Shaping a nanobody against a HicA family toxin

A small alanine on a helix of the target, a bacterial addiction module toxin of the HicA family, is the focus of this binding site. Nanobody side chains gather around it, packing against it and hydrogen bonding to its backbone. All structures and effects on binding described here are computational predictions, not laboratory measurements.

Target sequence: MAKKHPNKEIQNAIDYAVAKNWRIVDSGKSSHAWGRLKCPESSRMGCIISVWSTPRVPVNHARQIIRTVDKCTHS

Starting nanobody: QVQLQESGGGLVQPGGSLRLSCAASGGTSDRYVMSWVRQAPGEGREWVSSIIWDTGRTFYADSVKGRFTIARDNVKNTLYLLMDSLKSDDTAVYYCAKIEYNYYGYSYQHWGQGTQVTVSS

A model of the two together, with the target as the first chain:
Amino acid sequence: MAKKHPNKEIQNAIDYAVAKNWRIVDSGKSSHAWGRLKCPESSRMGCIISVWSTPRVPVNHARQIIRTVDKCTHS
Amino acid sequence: QVQLQESGGGLVQPGGSLRLSCAASGGTSDRYVMSWVRQAPGEGREWVSSIIWDTGRTFYADSVKGRFTIARDNVKNTLYLLMDSLKSDDTAVYYCAKIEYNYYGYSYQHWGQGTQVTVSS
Repeated sequence: MAKKHPNKEIQNAIDYAVAKNWRIVDSGKSSHAWGRLKCPESSRMGCIISVWSTPRVPVNHARQIIRTVDKCTHS
Repeated sequence: QVQLQESGGGLVQPGGSLRLSCAASGGTSDRYVMSWVRQAPGEGREWVSSIIWDTGRTFYADSVKGRFTIARDNVKNTLYLLMDSLKSDDTAVYYCAKIEYNYYGYSYQHWGQGTQVTVSS
């Protein structure tokens, strides 16, 4: 069973990122992160954003994810 | 094992229409995204459109918004791309892709063989 984010707006932002070929990767060292999103650029120049499990303001976190994906020039 | 078979490509005049199909089989994930990605000669790959399979939510590249429609048939497990108002810039090989998530949320991509679309006067 593939994991989903418990917040619907954040899940929509994750789906948007994945739809644009961003990758879902593990959370790294933080136990409070749901996961990370990495852009199509695989080198150190690629964009990355952490997705928090319980951000203080979920709708703002979702908007930040979408803005980050939209500003990315890698493809 | 995921198998993707594209069809529906061809030669069409500017302003014309085509419908691409991608028949999908296999796979074990209950959560996946299906996408159309195109590649013109001498160019890198360009994302075109995606659909989240379980919800039906759709996304489009700005270059195709208003002209292309992505659609699914859950019964036939088939992805479509309806292309209207075709321009010479739309000439490319169109690939169907399936992005499955595993239990941990990592994504795996599966690709079809591609179908050629040529828009020429």

That alanine, Ala19, is surrounded by the binder's Val33, Trp47, Ser50 and Phe59. Along the same helix, target Asp15 meets binder Arg31, Ile52 and Phe59. The binder's CDR3 loop reaches the target's N-terminal segment and the strand containing Ile24 and Val25. Every substitution is in the nanobody, and each variant is made from and compared with the current lead, initially the starting design.

1. Arg31Tyr and Tyr101Ile replace an arginine that touches target Ala2 and Lys4 and forms a salt bridge with Asp15, and a tyrosine lying against target Ala2, Val18 and Ile24. Predicted binding is essentially unchanged, so neither is kept. Tyr31 hydrogen bonds to target Gln11 and Asp15, while Ile101 loses Val18. Gains and losses may cancel.

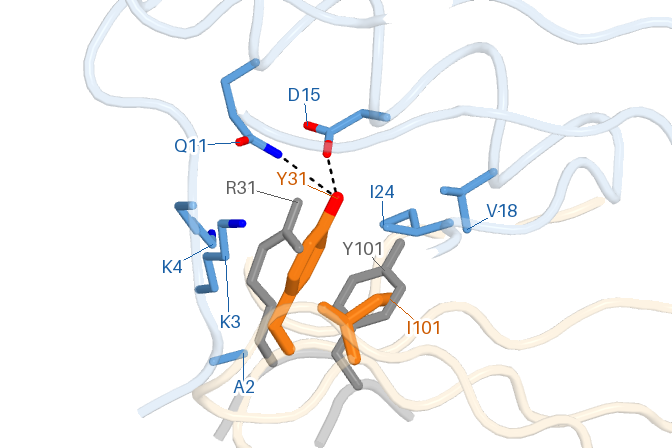
Arg31Tyr and Tyr101Ile, with old side chains gray, new ones orange, and target residues including Lys4, Asp15 and Ile24 blue. The close-ups each come from a single predicted structure, whose polar contacts are dashed; some don't hold up in repeat predictions, and the text doesn't count them.

2. Ile52Asn alters a side chain resting on target Asp15, and Asn102Leu one that grazes the target's N-terminus. The pair is expected to hurt. No reliable pose emerges; lost nonpolar packing at position 52 is one possible cause.

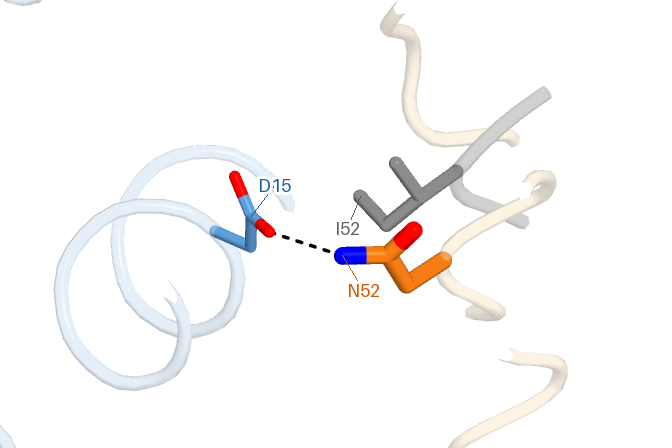
Ile52Asn beside target Asp15.

3. Asp30Phe and Gln109Glu change peripheral residues, the first near target Met1 and Ala2, the second near Asn21. Predicted binding is weaker. The binder's placement is uncertain, and the faint original contacts do not explain the loss.

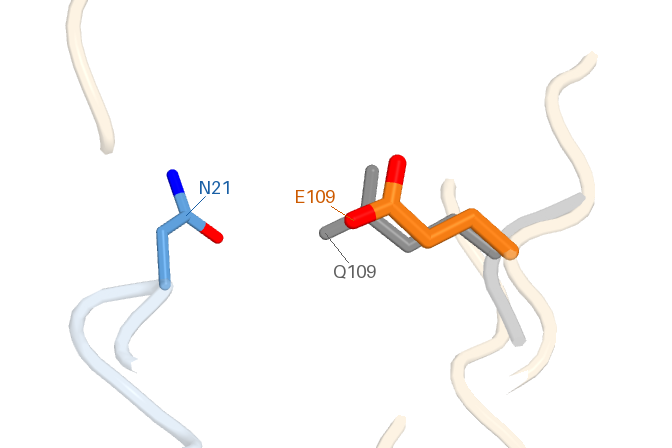
Gln109Glu near target Asn21, overlaid on the earlier pose.

4. Arg57Lys shortens a residue that packs against and hydrogen bonds to target Asn12, while Tyr101Ile removes the ring touching Ala2, Val18 and Ile24. The expected effect is neutral, and the current lead stays. Lys57 preserves the hydrogen bond and Ile101 retains only target Ala2, suggesting that some of this packing is dispensable.

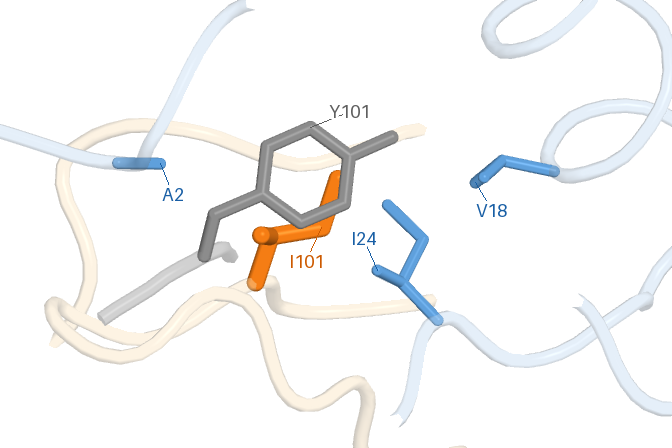
Tyr101Ile with target Ala2, Val18 and Ile24.

5. Arg31Asp reverses the charge of the residue beside target Lys4 and paired with Asp15. This substitution alone is expected to hurt. There is no dependable pose, but a short carboxylate would plausibly lose packing and repel Asp15, outweighing any attraction to Lys4.

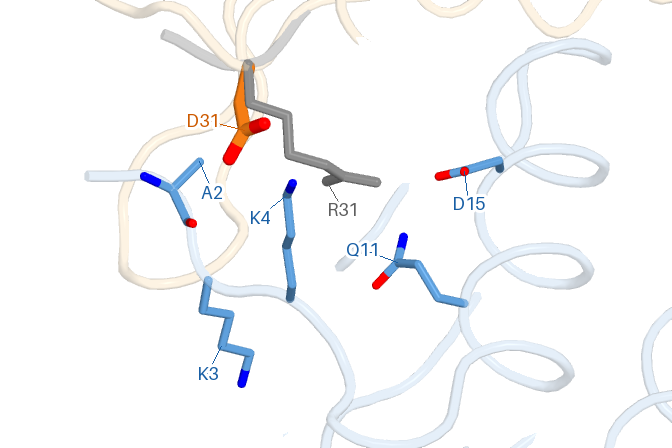
Arg31Asp overlaid on the earlier pose, near target Lys4, Gln11 and Asp15.

6. Tyr101Ile, at the contact with target Ala2, Val18 and Ile24, is combined with Tyr104Lys, at a residue brushing Lys3. Predicted binding holds level, and neither is adopted. Ile101 keeps target Ala2 and Ile24, and Lys104 remains marginal, which may explain why its charge is tolerated.

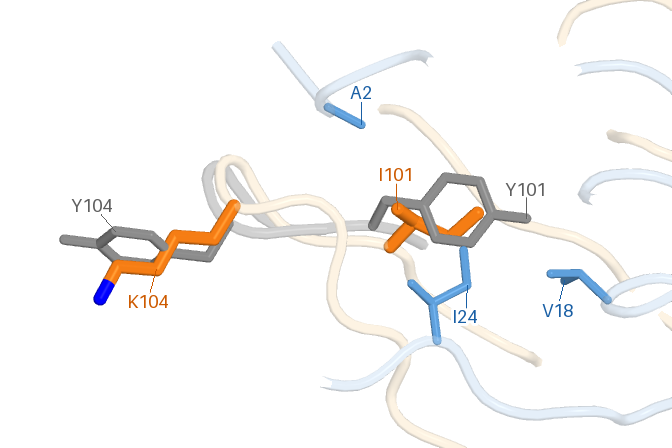
The Tyr101Ile and Tyr104Lys variant, with target Ala2, Val18 and Ile24.

7. Ile52Lys puts a positive charge where isoleucine meets target Asp15, and Tyr103Ile replaces a ring skimming Met1 and Lys3. Weaker binding is predicted, without a trustworthy pose. Proximity to an aspartate may not make position 52 suitable for a cation, although either substitution could be responsible.

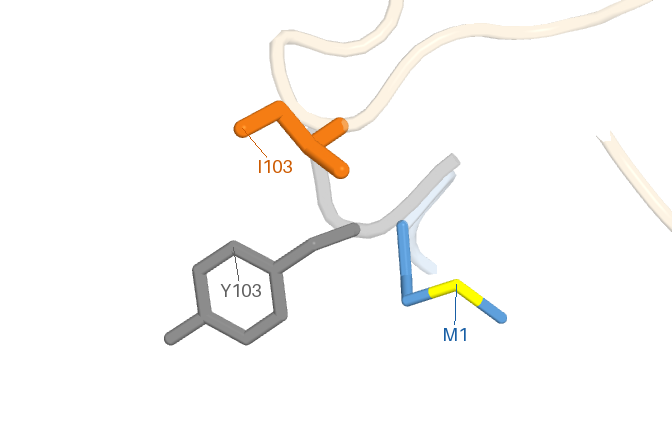
Tyr103Ile near target Met1.

8. Arg31Tyr and Ile52Trp place aromatic rings at two positions contacting target Asp15, through a salt bridge and packing respectively. Together they are expected to hurt. The new contacts cannot be established. Since Tyr31 is tolerated in variant 1, the difficulty may lie with the tryptophan or with crowding between the rings.

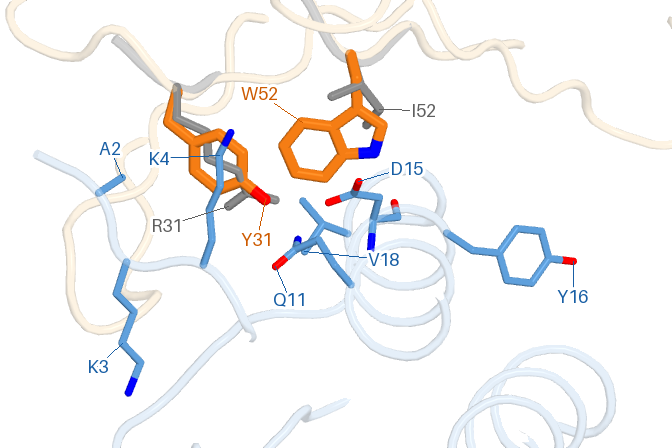
Arg31Tyr and Ile52Trp overlaid on the earlier pose, around target Lys4, Asp15 and Val18.

9. Tyr101Met exchanges the ring against target Ala2, Val18 and Ile24 for a flexible chain. Predicted binding is weaker, and the pose is unresolved. Because isoleucine is tolerated here, the position may prefer a ring or branched shape to nonpolar character alone.

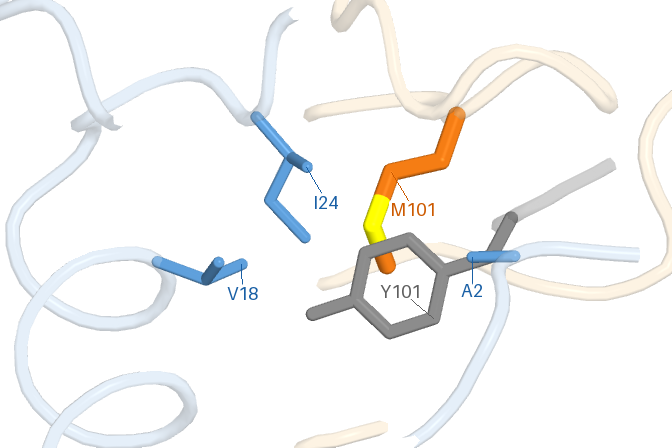
Tyr101Met with target Ala2, Val18 and Ile24.

10. Tyr101Ile, again facing target Ala2, Val18 and Ile24, now accompanies Gln109His, where glutamine scarcely reaches Asn21. Predicted binding is stronger, and this variant becomes the current lead. His109 hydrogen bonds to the backbone of target Asn21 and lies against Arg23, while Ile101 keeps Ala2 and Ile24. Earlier Ile101 variants are neutral, so histidine is the likelier contributor, though it is not tested alone.

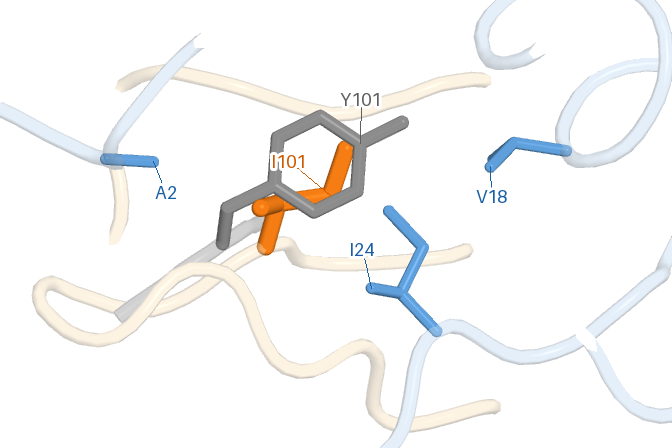
Tyr101Ile beside target Ala2, Val18 and Ile24.

11. Ile52Arg changes the contact with target Asp15, and Gly105Phe adds a ring where glycine lightly touches Lys3 and Ile24. The combination is expected to hurt greatly. No credible pose results. Arginine may suit this packing position poorly, or CDR3 may need glycine's small size and backbone freedom.

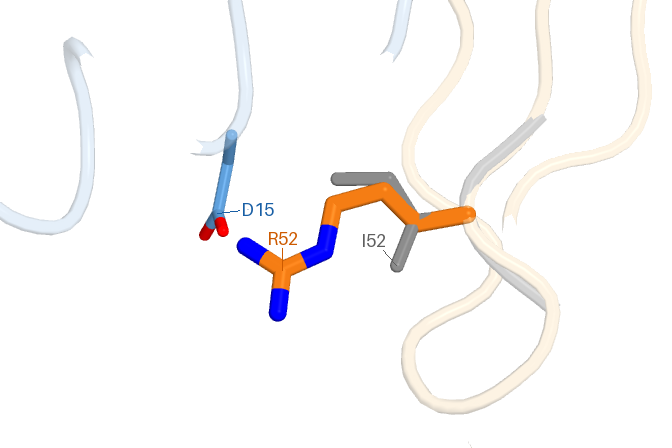
Ile52Arg overlaid on the earlier pose beside target Asp15.

12. Tyr103Val trims a ring now resting on target Met1, while His109Glu replaces the partner of target Asn21 and Arg23. Predicted binding is much weaker, with no settled pose. Losing the histidine's contacts is a plausible cause. As in variant 3, a pair containing Glu109 fares poorly despite the nearby arginine.

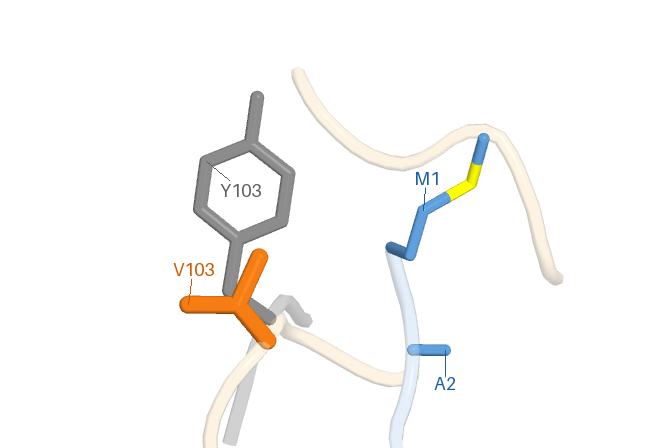
Tyr103Val near target Met1 and Ala2.

13. Val33Met lengthens a side chain against target Val18, and Asn102Met changes one that hardly meets Ala2. These substitutions are expected to hurt. The geometry is uncertain, but methionine at position 33 may be too long for the space beside the helix.

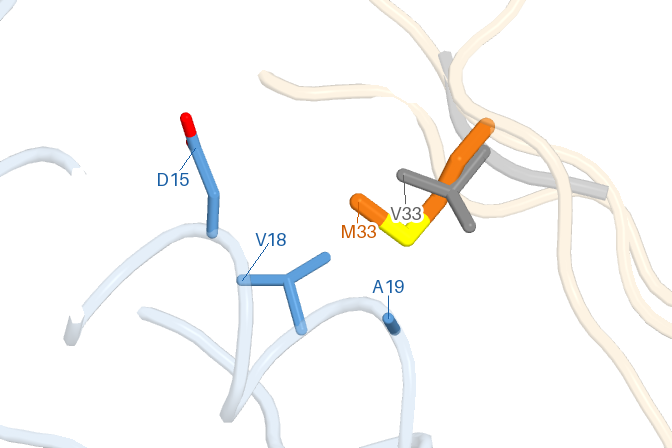
Val33Met facing target Asp15, Val18 and Ala19.

14. Asp30Gln removes a charge in glancing contact with target Met1. Little changes in predicted binding, and the current lead stands. Gln30 finds no lasting partner. Elsewhere, binder Arg57 regains a hydrogen bond to target Asn12 while binder Arg31 loses its salt bridge, possibly an even trade.

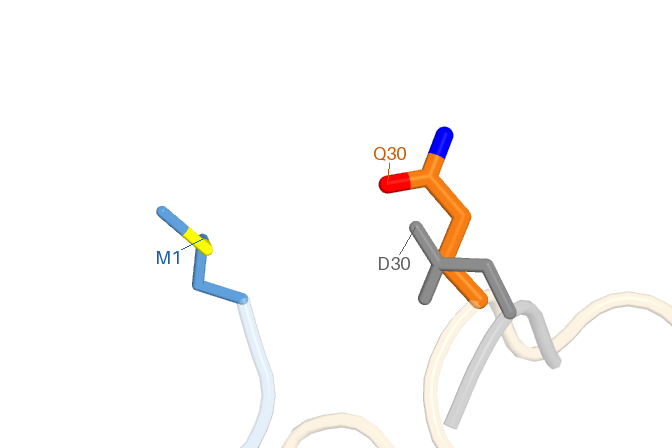
Asp30Gln near target Met1.

15. Asp30Thr alters the same residue near target Met1, and Tyr106Thr removes a ring that lies on Val25 and Asp26 and hydrogen bonds to the latter. Binding is expected to stay about the same, so neither is retained. Both threonines make little or no target contact, suggesting that the tyrosine contributes less than its contacts imply.

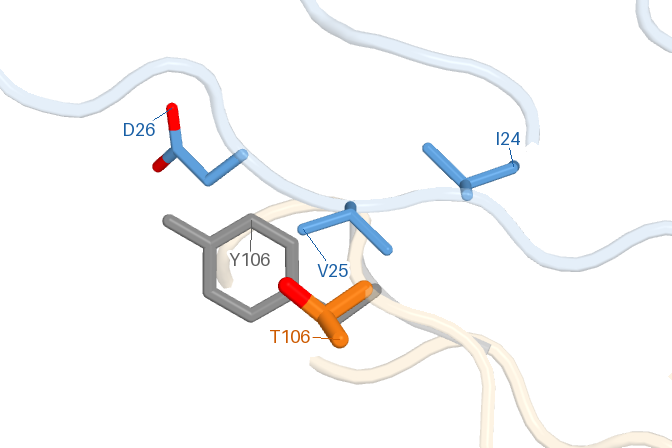
Tyr106Thr beside target Ile24, Val25 and Asp26.

16. Tyr106Glu replaces that ring on target Val25 and Asp26, and Ser107Thr adds a methyl group to a residue hydrogen bonded to the Ile24 backbone. The pair is expected to help and is carried into the current lead. Glu106 packs along target Ile24, Val25 and Ser27 and hydrogen bonds to the backbone of Asp26 and Ser27. Thr107 keeps serine's bonds and also reaches target Val18. Carboxylates accept hydrogen bonds well from backbone amides, and threonine favors extended strands, so either could contribute.

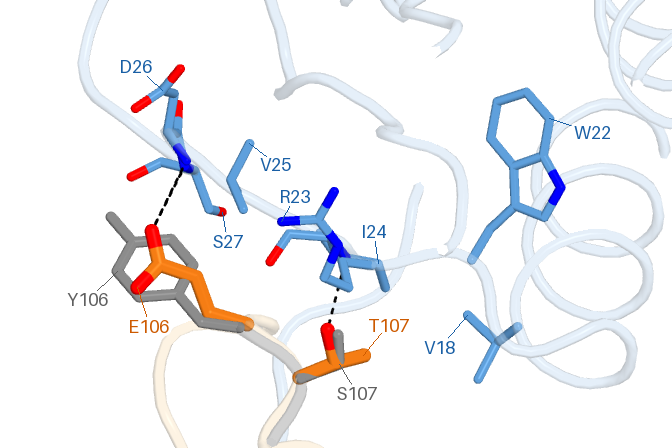
Tyr106Glu and Ser107Thr along target Val18 and Trp22 through Ser27.

17. Arg31Ser shortens the side chain spanning target Ala2, Lys4 and Asp15, while Thr107Glu introduces charge against Val18 and Ile24. Far weaker binding is predicted. With the pose undetermined, burial of a carboxylate on a nonpolar patch and loss of arginine's reach both remain plausible causes.

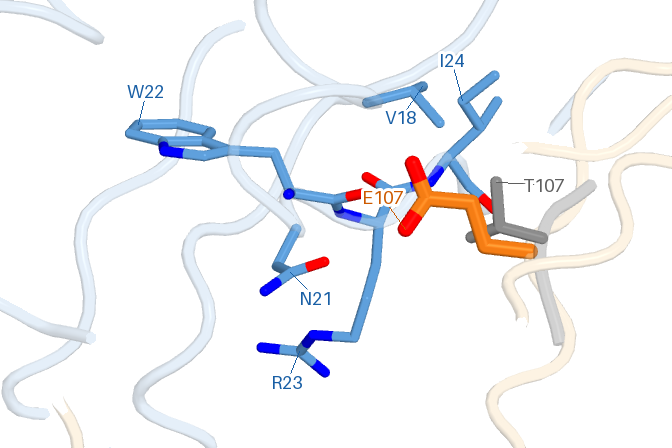
Thr107Glu overlaid on the earlier pose, near target Val18, Arg23 and Ile24.

18. Ile52Trp enlarges the residue resting on target Asp15. Predicted binding is stronger, making this the current lead. Trp52 packs against target Asp15 and Val18 and hydrogen bonds to the Asp15 backbone, and binder Val33 gains contact with Ala19. The indole probably helps by combining a broad surface with a hydrogen bond donor. Variant 8 pairs it with Tyr31 and the original CDR3, so its value appears to depend on context.

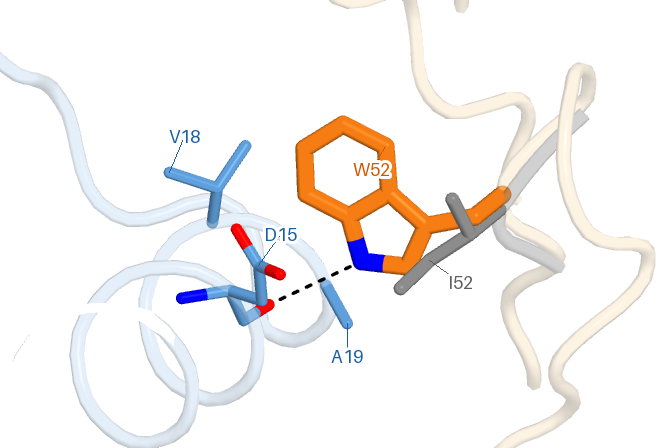
Ile52Trp against target Asp15, Val18 and Ala19.

The best design is variant 18, which carries Ile52Trp, Tyr101Ile, Tyr106Glu, Ser107Thr and Gln109His. Its predicted binding is far stronger than that of the starting nanobody, and its interface is modelled with confidence.

Final sequence: QVQLQESGGGLVQPGGSLRLSCAASGGTSDRYVMSWVRQAPGEGREWVSSIWWDTGRTFYADSVKGRFTIARDNVKNTLYLLMDSLKSDDTAVYYCAKIEINYYGETYHHWGQGTQVTVSS

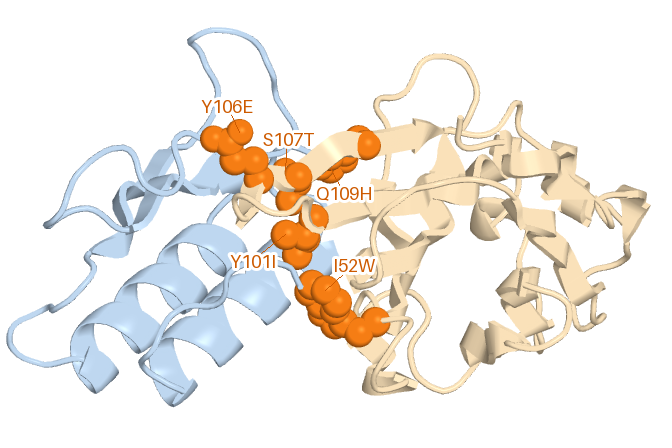
The final complex, with the target pale blue, the binder pale orange, and side chains that differ from the start as orange spheres.

The predictions favor a binder that covers the target's nonpolar Val18, Ala19 and Ile24 and hydrogen bonds to the exposed backbone around them. On the helix, binder Trp47 and Ser50 hold the Ala19 backbone, Val33 and Phe59 supply packing, and tryptophan suits position 52 when Arg31 is retained. Along the strand and adjoining loops, the favored binder residues are glutamate at 106 as a hydrogen bond acceptor, a compact threonine at 107, and histidine at 109 against target Asn21 and Arg23. Position 101 accepts tyrosine or isoleucine.

The clearest choices to avoid are aspartate at 31 and methionine at 101, each expected to hurt on its own. Paired substitutions also argue, less certainly, against asparagine or a cation at 52, glutamate at 107 or 109, serine at 31, added bulk at 33 or 105, and Tyr31 combined with Trp52. On this surface, the modelled gains accompany close packing and backbone hydrogen bonds rather than new charge pairs.